# Substitutions in a minibinder against a bacterial dUTPase

A histidine sits on a helix of the dUTPase from Fructilactobacillus fructivorans, at a site where methionines and leucines mix with several lysines. Against this target, an 83-residue minibinder presents four strands and their connecting loops.

Target sequence: MNISKMVSDTVNLYRQLDAKDQKIWKPGTHVSSSYVSLNIHMSELAKSSGMLKTDITVPSGNRDYQLENYVKTLRDFLLIANLQSWTDIIDVDEQTLNKLSAMKKTDDLNSLYLSMLNMLLKSYYEKSKIGYKHAWTLFLKFGIVDLGFQAEEITDKFDEMIQNDLNTVLDNH

Starting binder sequence: LVKKLKNLEIISDGDGLYFIYVDDEDGERYQAVVEYDPDAREAEIHFLNHRDPEVQQDIRDAVEEAAAIGSDDFTEDVKELLS

Backbone model:
Amino acid sequence: MNISKMVSDTVNLYRQLDAKDQKIWKPGTHVSSSYVSLNIHMSELAKSSGMLKTDITVPSGNRDYQLENYVKTLRDFLLIANLQSWTDIIDVDEQTLNKLSAMKKTDDLNSLYLSMLNMLLKSYYEKSKIGYKHAWTLFLKFGIVDLGFQAEEITDKFDEMIQNDLNTVLDNH
Amino acid sequence: LVKKLKNLEIISDGDGLYFIYVDDEDGERYQAVVEYDPDAREAEIHFLNHRDPEVQQDIRDAVEEAAAIGSDDFTEDVKELLS
Repeated sequence: MNISKMVSDTVNLYRQLDAKDQKIWKPGTHVSSSYVSLNIHMSELAKSSGMLKTDITVPSGNRDYQLENYVKTLRDFLLIANLQSWTDIIDVDEQTLNKLSAMKKTDDLNSLYLSMLNMLLKSYYEKSKIGYKHAWTLFLKFGIVDLGFQAEEITDKFDEMIQNDLNTVLDNH
Repeated sequence: LVKKLKNLEIISDGDGLYFIYVDDEDGERYQAVVEYDPDAREAEIHFLNHRDPEVQQDIRDAVEEAAAIGSDDFTEDVKELLS
């Protein structure tokens, strides 16, 4: 995964979207809006993962829908990192992937989700760069270990979704 | 009495996150994450698969014992905070 390229592509998409909507962000409102967006997409990802055992049977084709929600969440992580000038801590190299591969599947995904949310809220309210890094690591672990996505299929889905969304934004302008 | 736990495994992300795996005598695996914040100089344990306070205390005791005996898996700052 080339995180630097993914950050650049994400920022370009949202810049085009802001230009289409003639959006001018008041101080601090882009960050808070992006954290709310992250929470929404994390919730959709959690719902589609099947962790809520008392509820909904997930439809046929569930893996692609899970990957789609994962990439939506990924884009929010990348945008926030850019807005906060934290892009240095979200890199994913071969050493990072090797460490993740040694981790075991989480038995209680609800607890993992709540830990990630706790770390994200600390990153927002306390401006905790390290708390953001920790949430990012849990997010990578959730996708690669718990949901079993390959780094390559995440990249391919990201590139597909960026291109499709850019086409939509530019065509409607 | 503290439940005897075994096969403690600690996997670090290299940036203050420590994944903890430990088995009870019946082979049930327990999972936790230690989060160390070097800026705040604080460590927190997140329990990932059990809400029973006795099990959580057993896991905490195992982690603190590993830190106290100088496990190479923890940094010196983390060992001090946990012990």

All structures and outcomes here come from computation, and no affinity has been measured. Each variant is made from the current lead, the best design so far, and compared with it. Substitutions are always in the binder.

## Gly14Asp and Gln31Arg

Q: Do Gly14Asp and Gln31Arg make this a weaker binder of the target?

A: Yes, it is predicted to be much weaker. In the starting design, loop residue Gly14 grazes target Lys99, while Gln31, on the third strand, hydrogen-bonds to the backbone of target Lys105 and Asp107. The variant cannot be placed reliably on the target, so its contacts are unknown. Arginine may be too long to preserve those hydrogen bonds, but the two effects cannot be separated here.

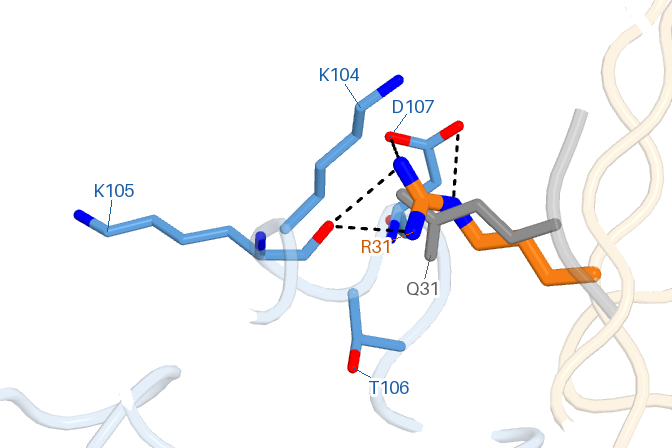
Gln31Arg beside target Lys104 to Asp107, with the old side chain gray, the new one orange and target residues blue. These views use one predicted model apiece and draw its polar contacts as dashes; only those that persist from model to model count as bonds in the text.

## Asp15Ser and Glu35Met

Q: Verdict on Asp15Ser with Glu35Met?

A: Highly beneficial, by prediction. In the loop, Ser15 gives up aspartate's salt bridge to target Lys133 and a backbone hydrogen bond to target His134. On the third strand, Met35 lies against target Met119 and His134 as glutamate did, without its salt bridge to Lys122 or hydrogen bond to His134. A flexible, nonpolar side chain may suit this patch better than a charge that must shed water, although either substitution could be responsible. Both are carried forward in the current lead.

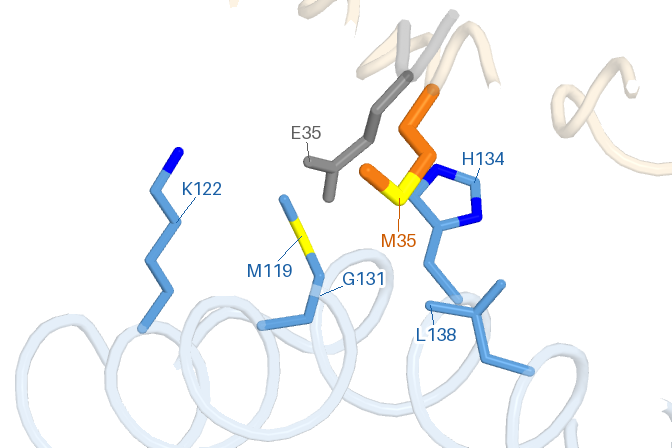
Glu35Met with target Met119, Lys122, His134 and Leu138.

## Phe19Asp and Glu44Leu

Q: Quick sanity check on Phe19Asp and Glu44Leu: gain, loss, or wash?

A: A large predicted loss. In the lead, Phe19 on the second strand rests against target Met103, Leu138 and Lys141, and Glu44 on the fourth pairs with target Lys122. No dependable binding arrangement emerges for the variant. Both changes plausibly hurt, since one puts a charge on a mostly greasy surface and the other removes a salt bridge partner.

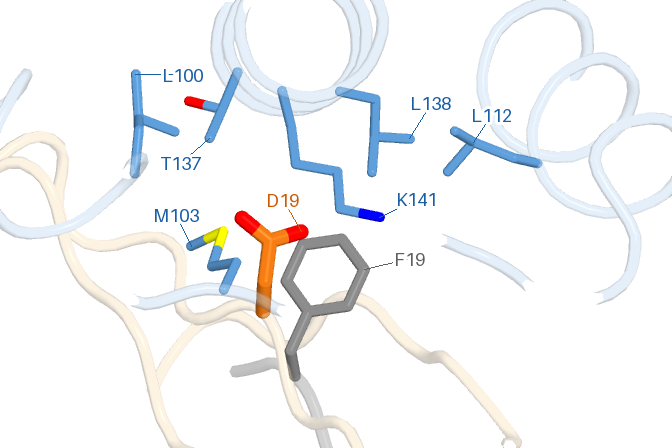
Phe19Asp, overlaid on the earlier design's pose, near target Met103, Leu138 and Lys141.

## Leu17Tyr and Gln31His

Q: Do Leu17Tyr and Gln31His weaken binding?

A: Yes, modelled binding is far weaker. The lead's Leu17, on the second strand, nestles among target His134, Thr137 and Leu138, while its Gln31 holds the target loop from Lys105 to Asp107. The variant's placement is too uncertain to read contacts from. Tyrosine may be too bulky, and histidine may not reach the backbone groups that glutamine does.

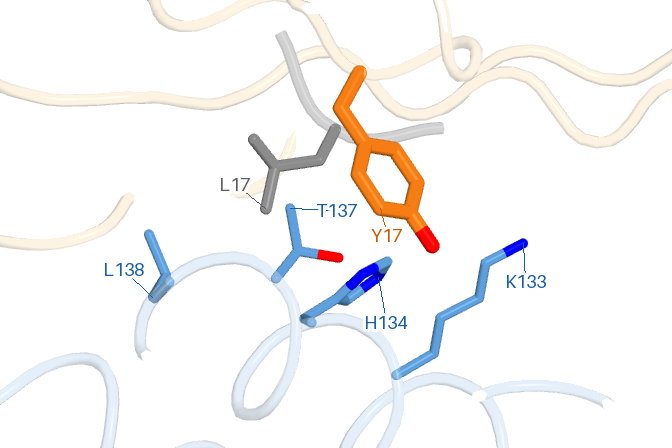
Leu17Tyr with target Lys133, His134, Thr137 and Leu138.

## Ser15Asp and Gln31Phe

Q: Verdict on Ser15Asp with Gln31Phe?

A: Strongly detrimental in the prediction. Asp15 restores the salt bridge to target Lys133. Phe31 lies along target Lys105, Thr106 and Asp107, but its ring cannot replace glutamine's hydrogen bonds to their backbone. Leaving those polar groups without a partner is a likely cost, though this pair does not isolate it.

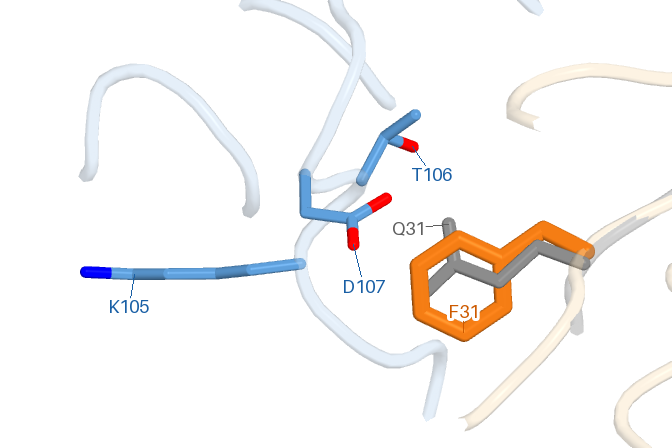
Gln31Phe with target Lys105, Thr106 and Asp107.

## Tyr21Val and Tyr36Phe

Q: Tyr21Val and Tyr36Phe: gain, loss, or wash?

A: A wash, as computed. On the second strand, Val21 still touches target Lys104 but loses tyrosine's hydrogen bond to its backbone. Binder position 36 bonds to target His134 through its own backbone, which phenylalanine preserves. Elsewhere, binder Val33 takes over from Phe19 against target Leu138, and some packing on target Thr106 and Asp107 disappears. Neither tyrosine hydroxyl seems essential, but the substitutions are not kept.

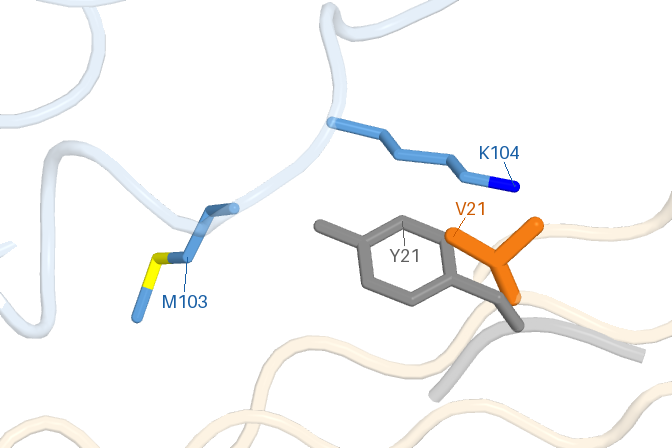
Tyr21Val with target Met103 and Lys104.

## Leu17Phe and Tyr36Phe

Q: Do Leu17Phe and Tyr36Phe make a weaker binder?

A: Yes, a much weaker one is predicted. Phe17 keeps leucine's contacts with target Thr137 and Leu138 but trades His134 for Met103, and binder Asp13 loses its hydrogen bond and packing with Thr137. Phe36 retains the backbone bond to target His134. Because Tyr36Phe is tolerated in the previous variant, suspicion falls on the ring at position 17, which may crowd its neighbours.

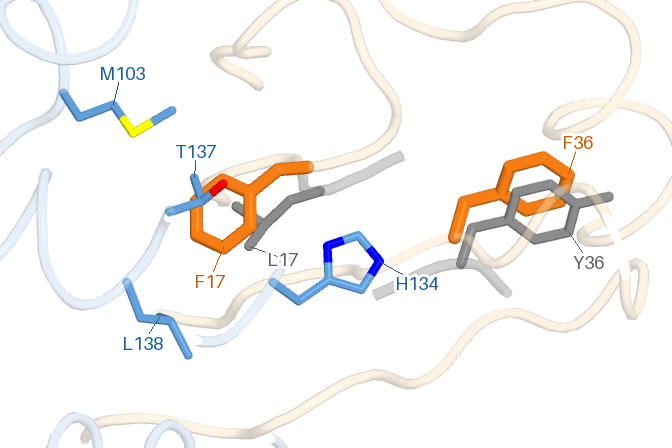
Leu17Phe and Tyr36Phe with target Met103, His134, Thr137 and Leu138.

## Gly14Val and Phe47Lys

Q: Verdict on Gly14Val with Phe47Lys?

A: Very detrimental to expected binding. In the lead, Gly14 only brushes target Lys99, and Phe47 on the fourth strand only brushes target Ser111. Such light contacts do not explain the result, and the variant has no trustworthy bound structure. Branched valine might strain the loop, or losing phenylalanine might unsettle the binder's fold.

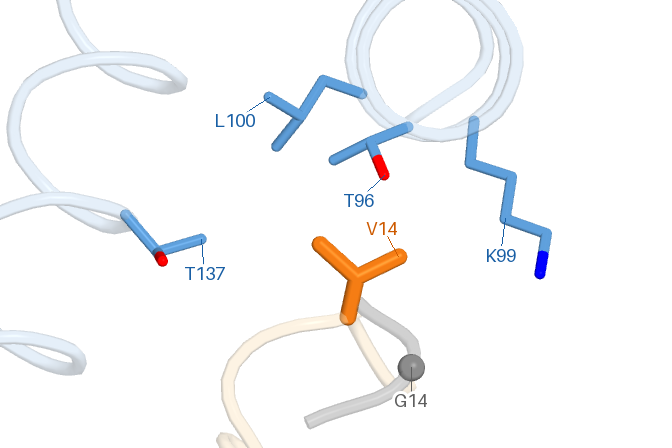
Gly14Val with target Thr96, Lys99, Leu100 and Thr137.

## Ile11Val and Gly14Asp

Q: Quick check on Ile11Val and Gly14Asp: gain, loss, or wash?

A: A predicted gain. On the first strand, Val11 maintains isoleucine's packing against target Ala102 and Met103. Asp14 now leans on target Lys99 and forms a salt bridge with it, and binder Ser15 settles against target Lys133. The new charge pair is the most visible explanation, although valine may contribute. This also suggests that Gln31Arg was the trouble in the first variant, albeit in a different background. Val11 and Asp14 both join the current lead.

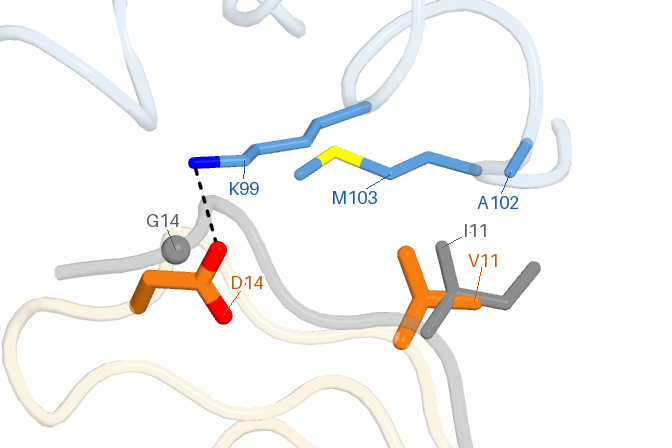
Ile11Val and Gly14Asp with target Lys99, Ala102 and Met103.

## Ser15Asp and His46Gln

Q: Do Ser15Asp and His46Gln weaken binding?

A: Yes, greatly, according to the prediction. Binder Asp15 and Asp13 both gain salt bridges to target Lys133. On the fourth strand, Gln46 keeps a hydrogen bond to target Ser115 but loses histidine's packing against Ser115 and Asn118. Nearby, binder Leu48 loses its backbone hydrogen bond with target Asp108 and its contact with Leu112. The flat histidine ring may help seat this edge of the binder.

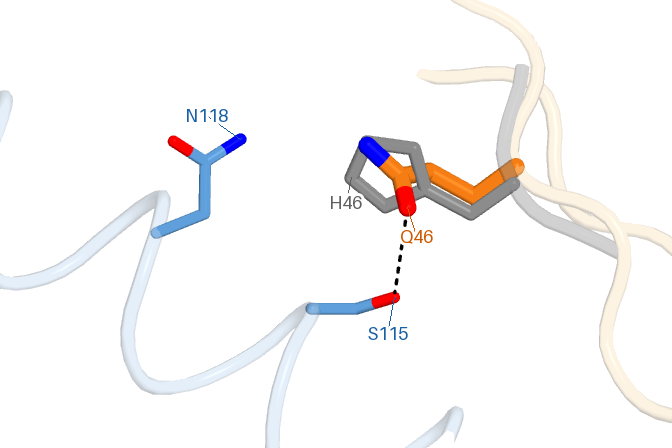
His46Gln with target Ser115 and Asn118.

## Leu1Met and Ser15Asp

Q: Verdict on Leu1Met with Ser15Asp?

A: Neutral, as modelled. Binder position 1 has no lasting target contact with either side chain. Asp15 touches target Lys133 as serine does, and it and binder Asp13 again form salt bridges there, to no evident benefit. The lead is unchanged, and His46Gln becomes the likelier cause of the previous loss.

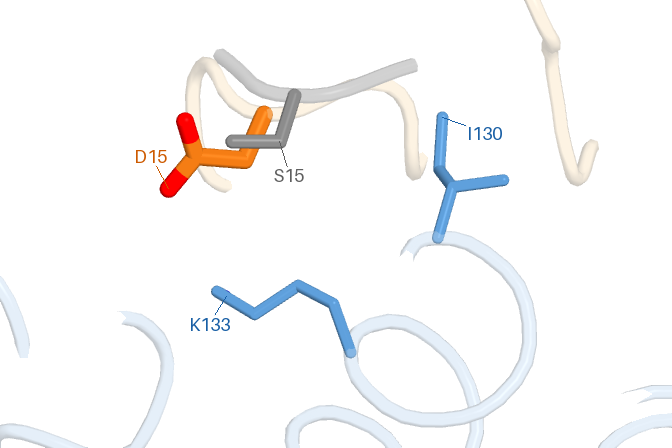
Ser15Asp with target Ile130 and Lys133.

## Ile45Leu and His46Gln

Q: Ile45Leu and His46Gln: gain, loss, or wash?

A: A computed loss. Neither residue at binder position 45 steadily engages the target. Gln46 merely skims target Ser111 and Ser115, giving up histidine's hydrogen bond and packing. A new salt bridge from binder Arg29 to target Asp107 may soften the damage.

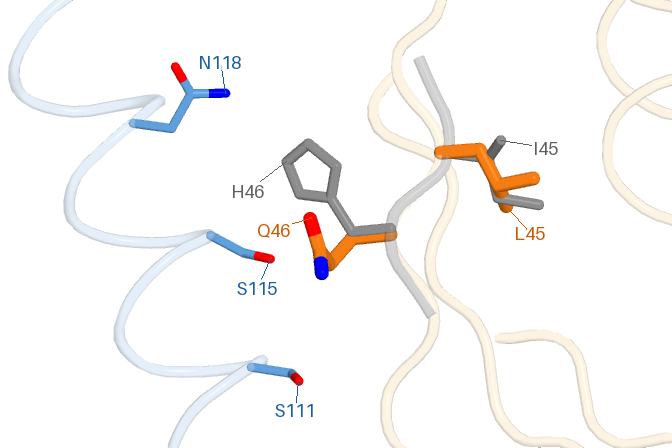
His46Gln and Ile45Leu with target Ser111, Ser115 and Asn118.

## Glu9Asn and His46Arg

Q: Do Glu9Asn and His46Arg make a weaker binder?

A: Yes, it is expected to be far weaker. On the first strand, Asn9 loses glutamate's salt bridge to target Lys104. Arg46 makes only glancing contact with target Ser115 and Asn118, and binder Leu48 comes away from target Leu112. Arginine seems a poor stand-in for the compact ring, but either substitution could account for the drop.

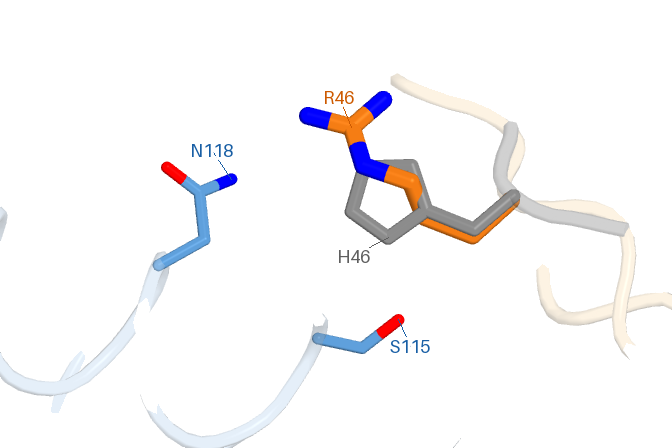
His46Arg with target Ser115 and Asn118.

## Phe19Val and Tyr21Ile

Q: Verdict on Phe19Val with Tyr21Ile?

A: Sharply detrimental to predicted binding. Val19 still reaches target Met103 but no longer Leu138 or Lys141. Ile21 touches target Lys104, without tyrosine's hydrogen bond or its contact with target Met103. Since valine at position 21 is tolerated in an earlier lead, shrinking Phe19 is probably the greater cost.

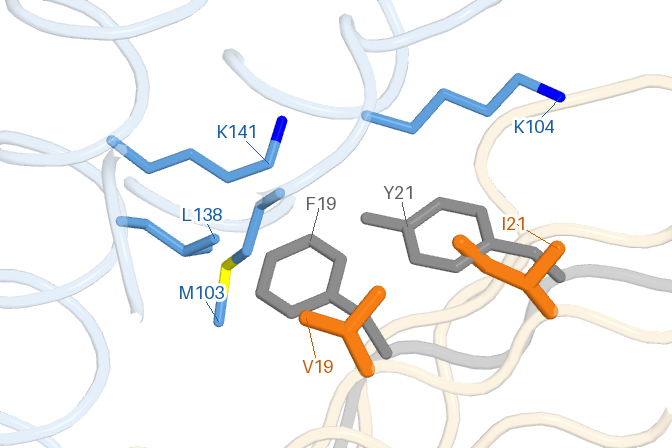
Phe19Val and Tyr21Ile with target Met103, Lys104, Leu138 and Lys141.

## Leu1Met and His46Gln

Q: Quick sanity check on Leu1Met and His46Gln: gain, loss, or wash?

A: A large modelled loss. Met1 makes no stable target contact, and Gln46 scarcely meets target Ser111 and Ser115, losing histidine's hold on Ser115 and Asn118. Added packing between binder Pro38 and target Ile130 does not compensate. With Leu1Met already seen in a neutral variant, the evidence again points to position 46.

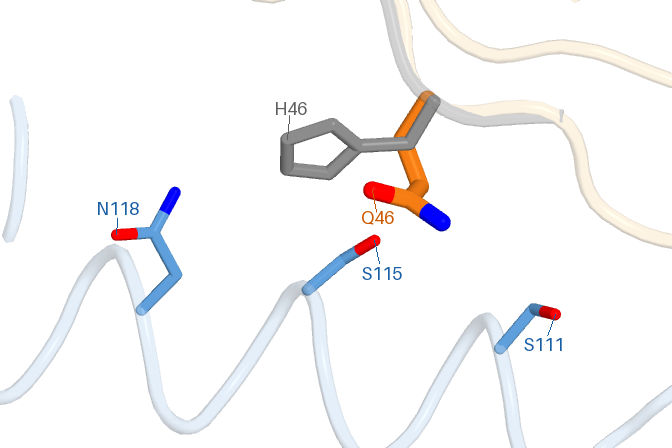
His46Gln beside target Ser111, Ser115 and Asn118.

## His46Gln and Asp58Thr

Q: Do His46Gln and Asp58Thr weaken binding?

A: Yes, computed binding is much weaker. Position 58, on a binder helix, has no persistent target contact before or after. Gln46 once more loses the hydrogen bond to target Ser115 and the packing on Ser115 and Asn118. His46Gln fares worse with every partner tried, which strongly suggests that the histidine matters.

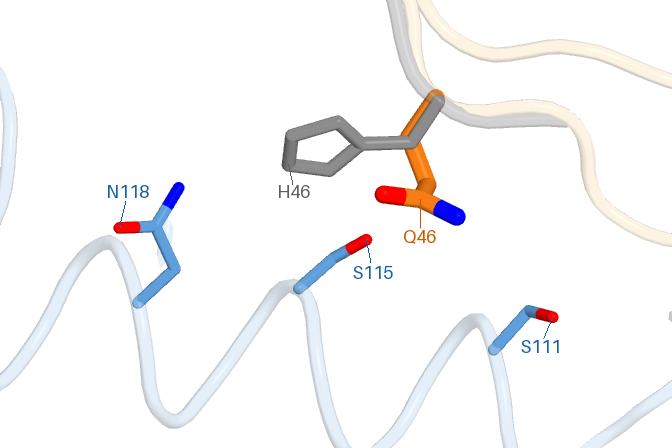
His46Gln near target Ser111, Ser115 and Asn118.

## The final design and what the target wants

The best design carries Ile11Val, Gly14Asp, Asp15Ser and Glu35Met. It is predicted to bind far better than the start, with a confidently modelled interface.

Final binder sequence: LVKKLKNLEIVSDDSGLYFIYVDDEDGERYQAVVMYDPDAREAEIHFLNHRDPEVQQDIRDAVEEAAAIGSDDFTEDVKELLS

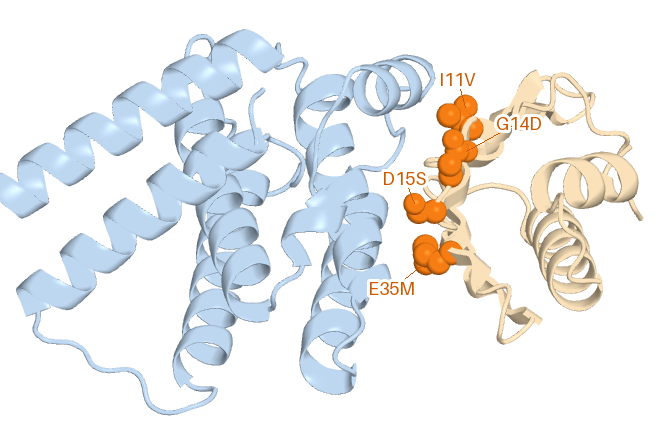
The whole final complex, with the target pale blue, the binder pale orange and side chains that differ from the start as orange spheres.

The predictions favor a nonpolar centre of well-matched sizes: leucine at binder position 17 against target His134, Thr137 and Leu138, and phenylalanine at 19 spanning target Met103, Leu138 and Lys141. They also favor methionine at 35 over target Met119 and His134, and aspartate at 14 beside target Lys99, though these gains are shared with Ser15 and Val11 respectively.

Around that centre, they favor polar groups that fit closely: binder Gln31 bonding to the backbone of target Lys105 and Asp107, and binder His46 against target Ser115 and Asn118. Binder Glu9 and Glu44 keep their salt bridges to target Lys104 and Lys122, although neither is tested alone, while extra pairing with target Lys133 brings no predicted gain.

Judging from these paired substitutions, the changes to avoid are aromatic rings at binder position 17, small or charged residues at 19, and replacements for Gln31 or His46 that sacrifice their hydrogen bonds or packing.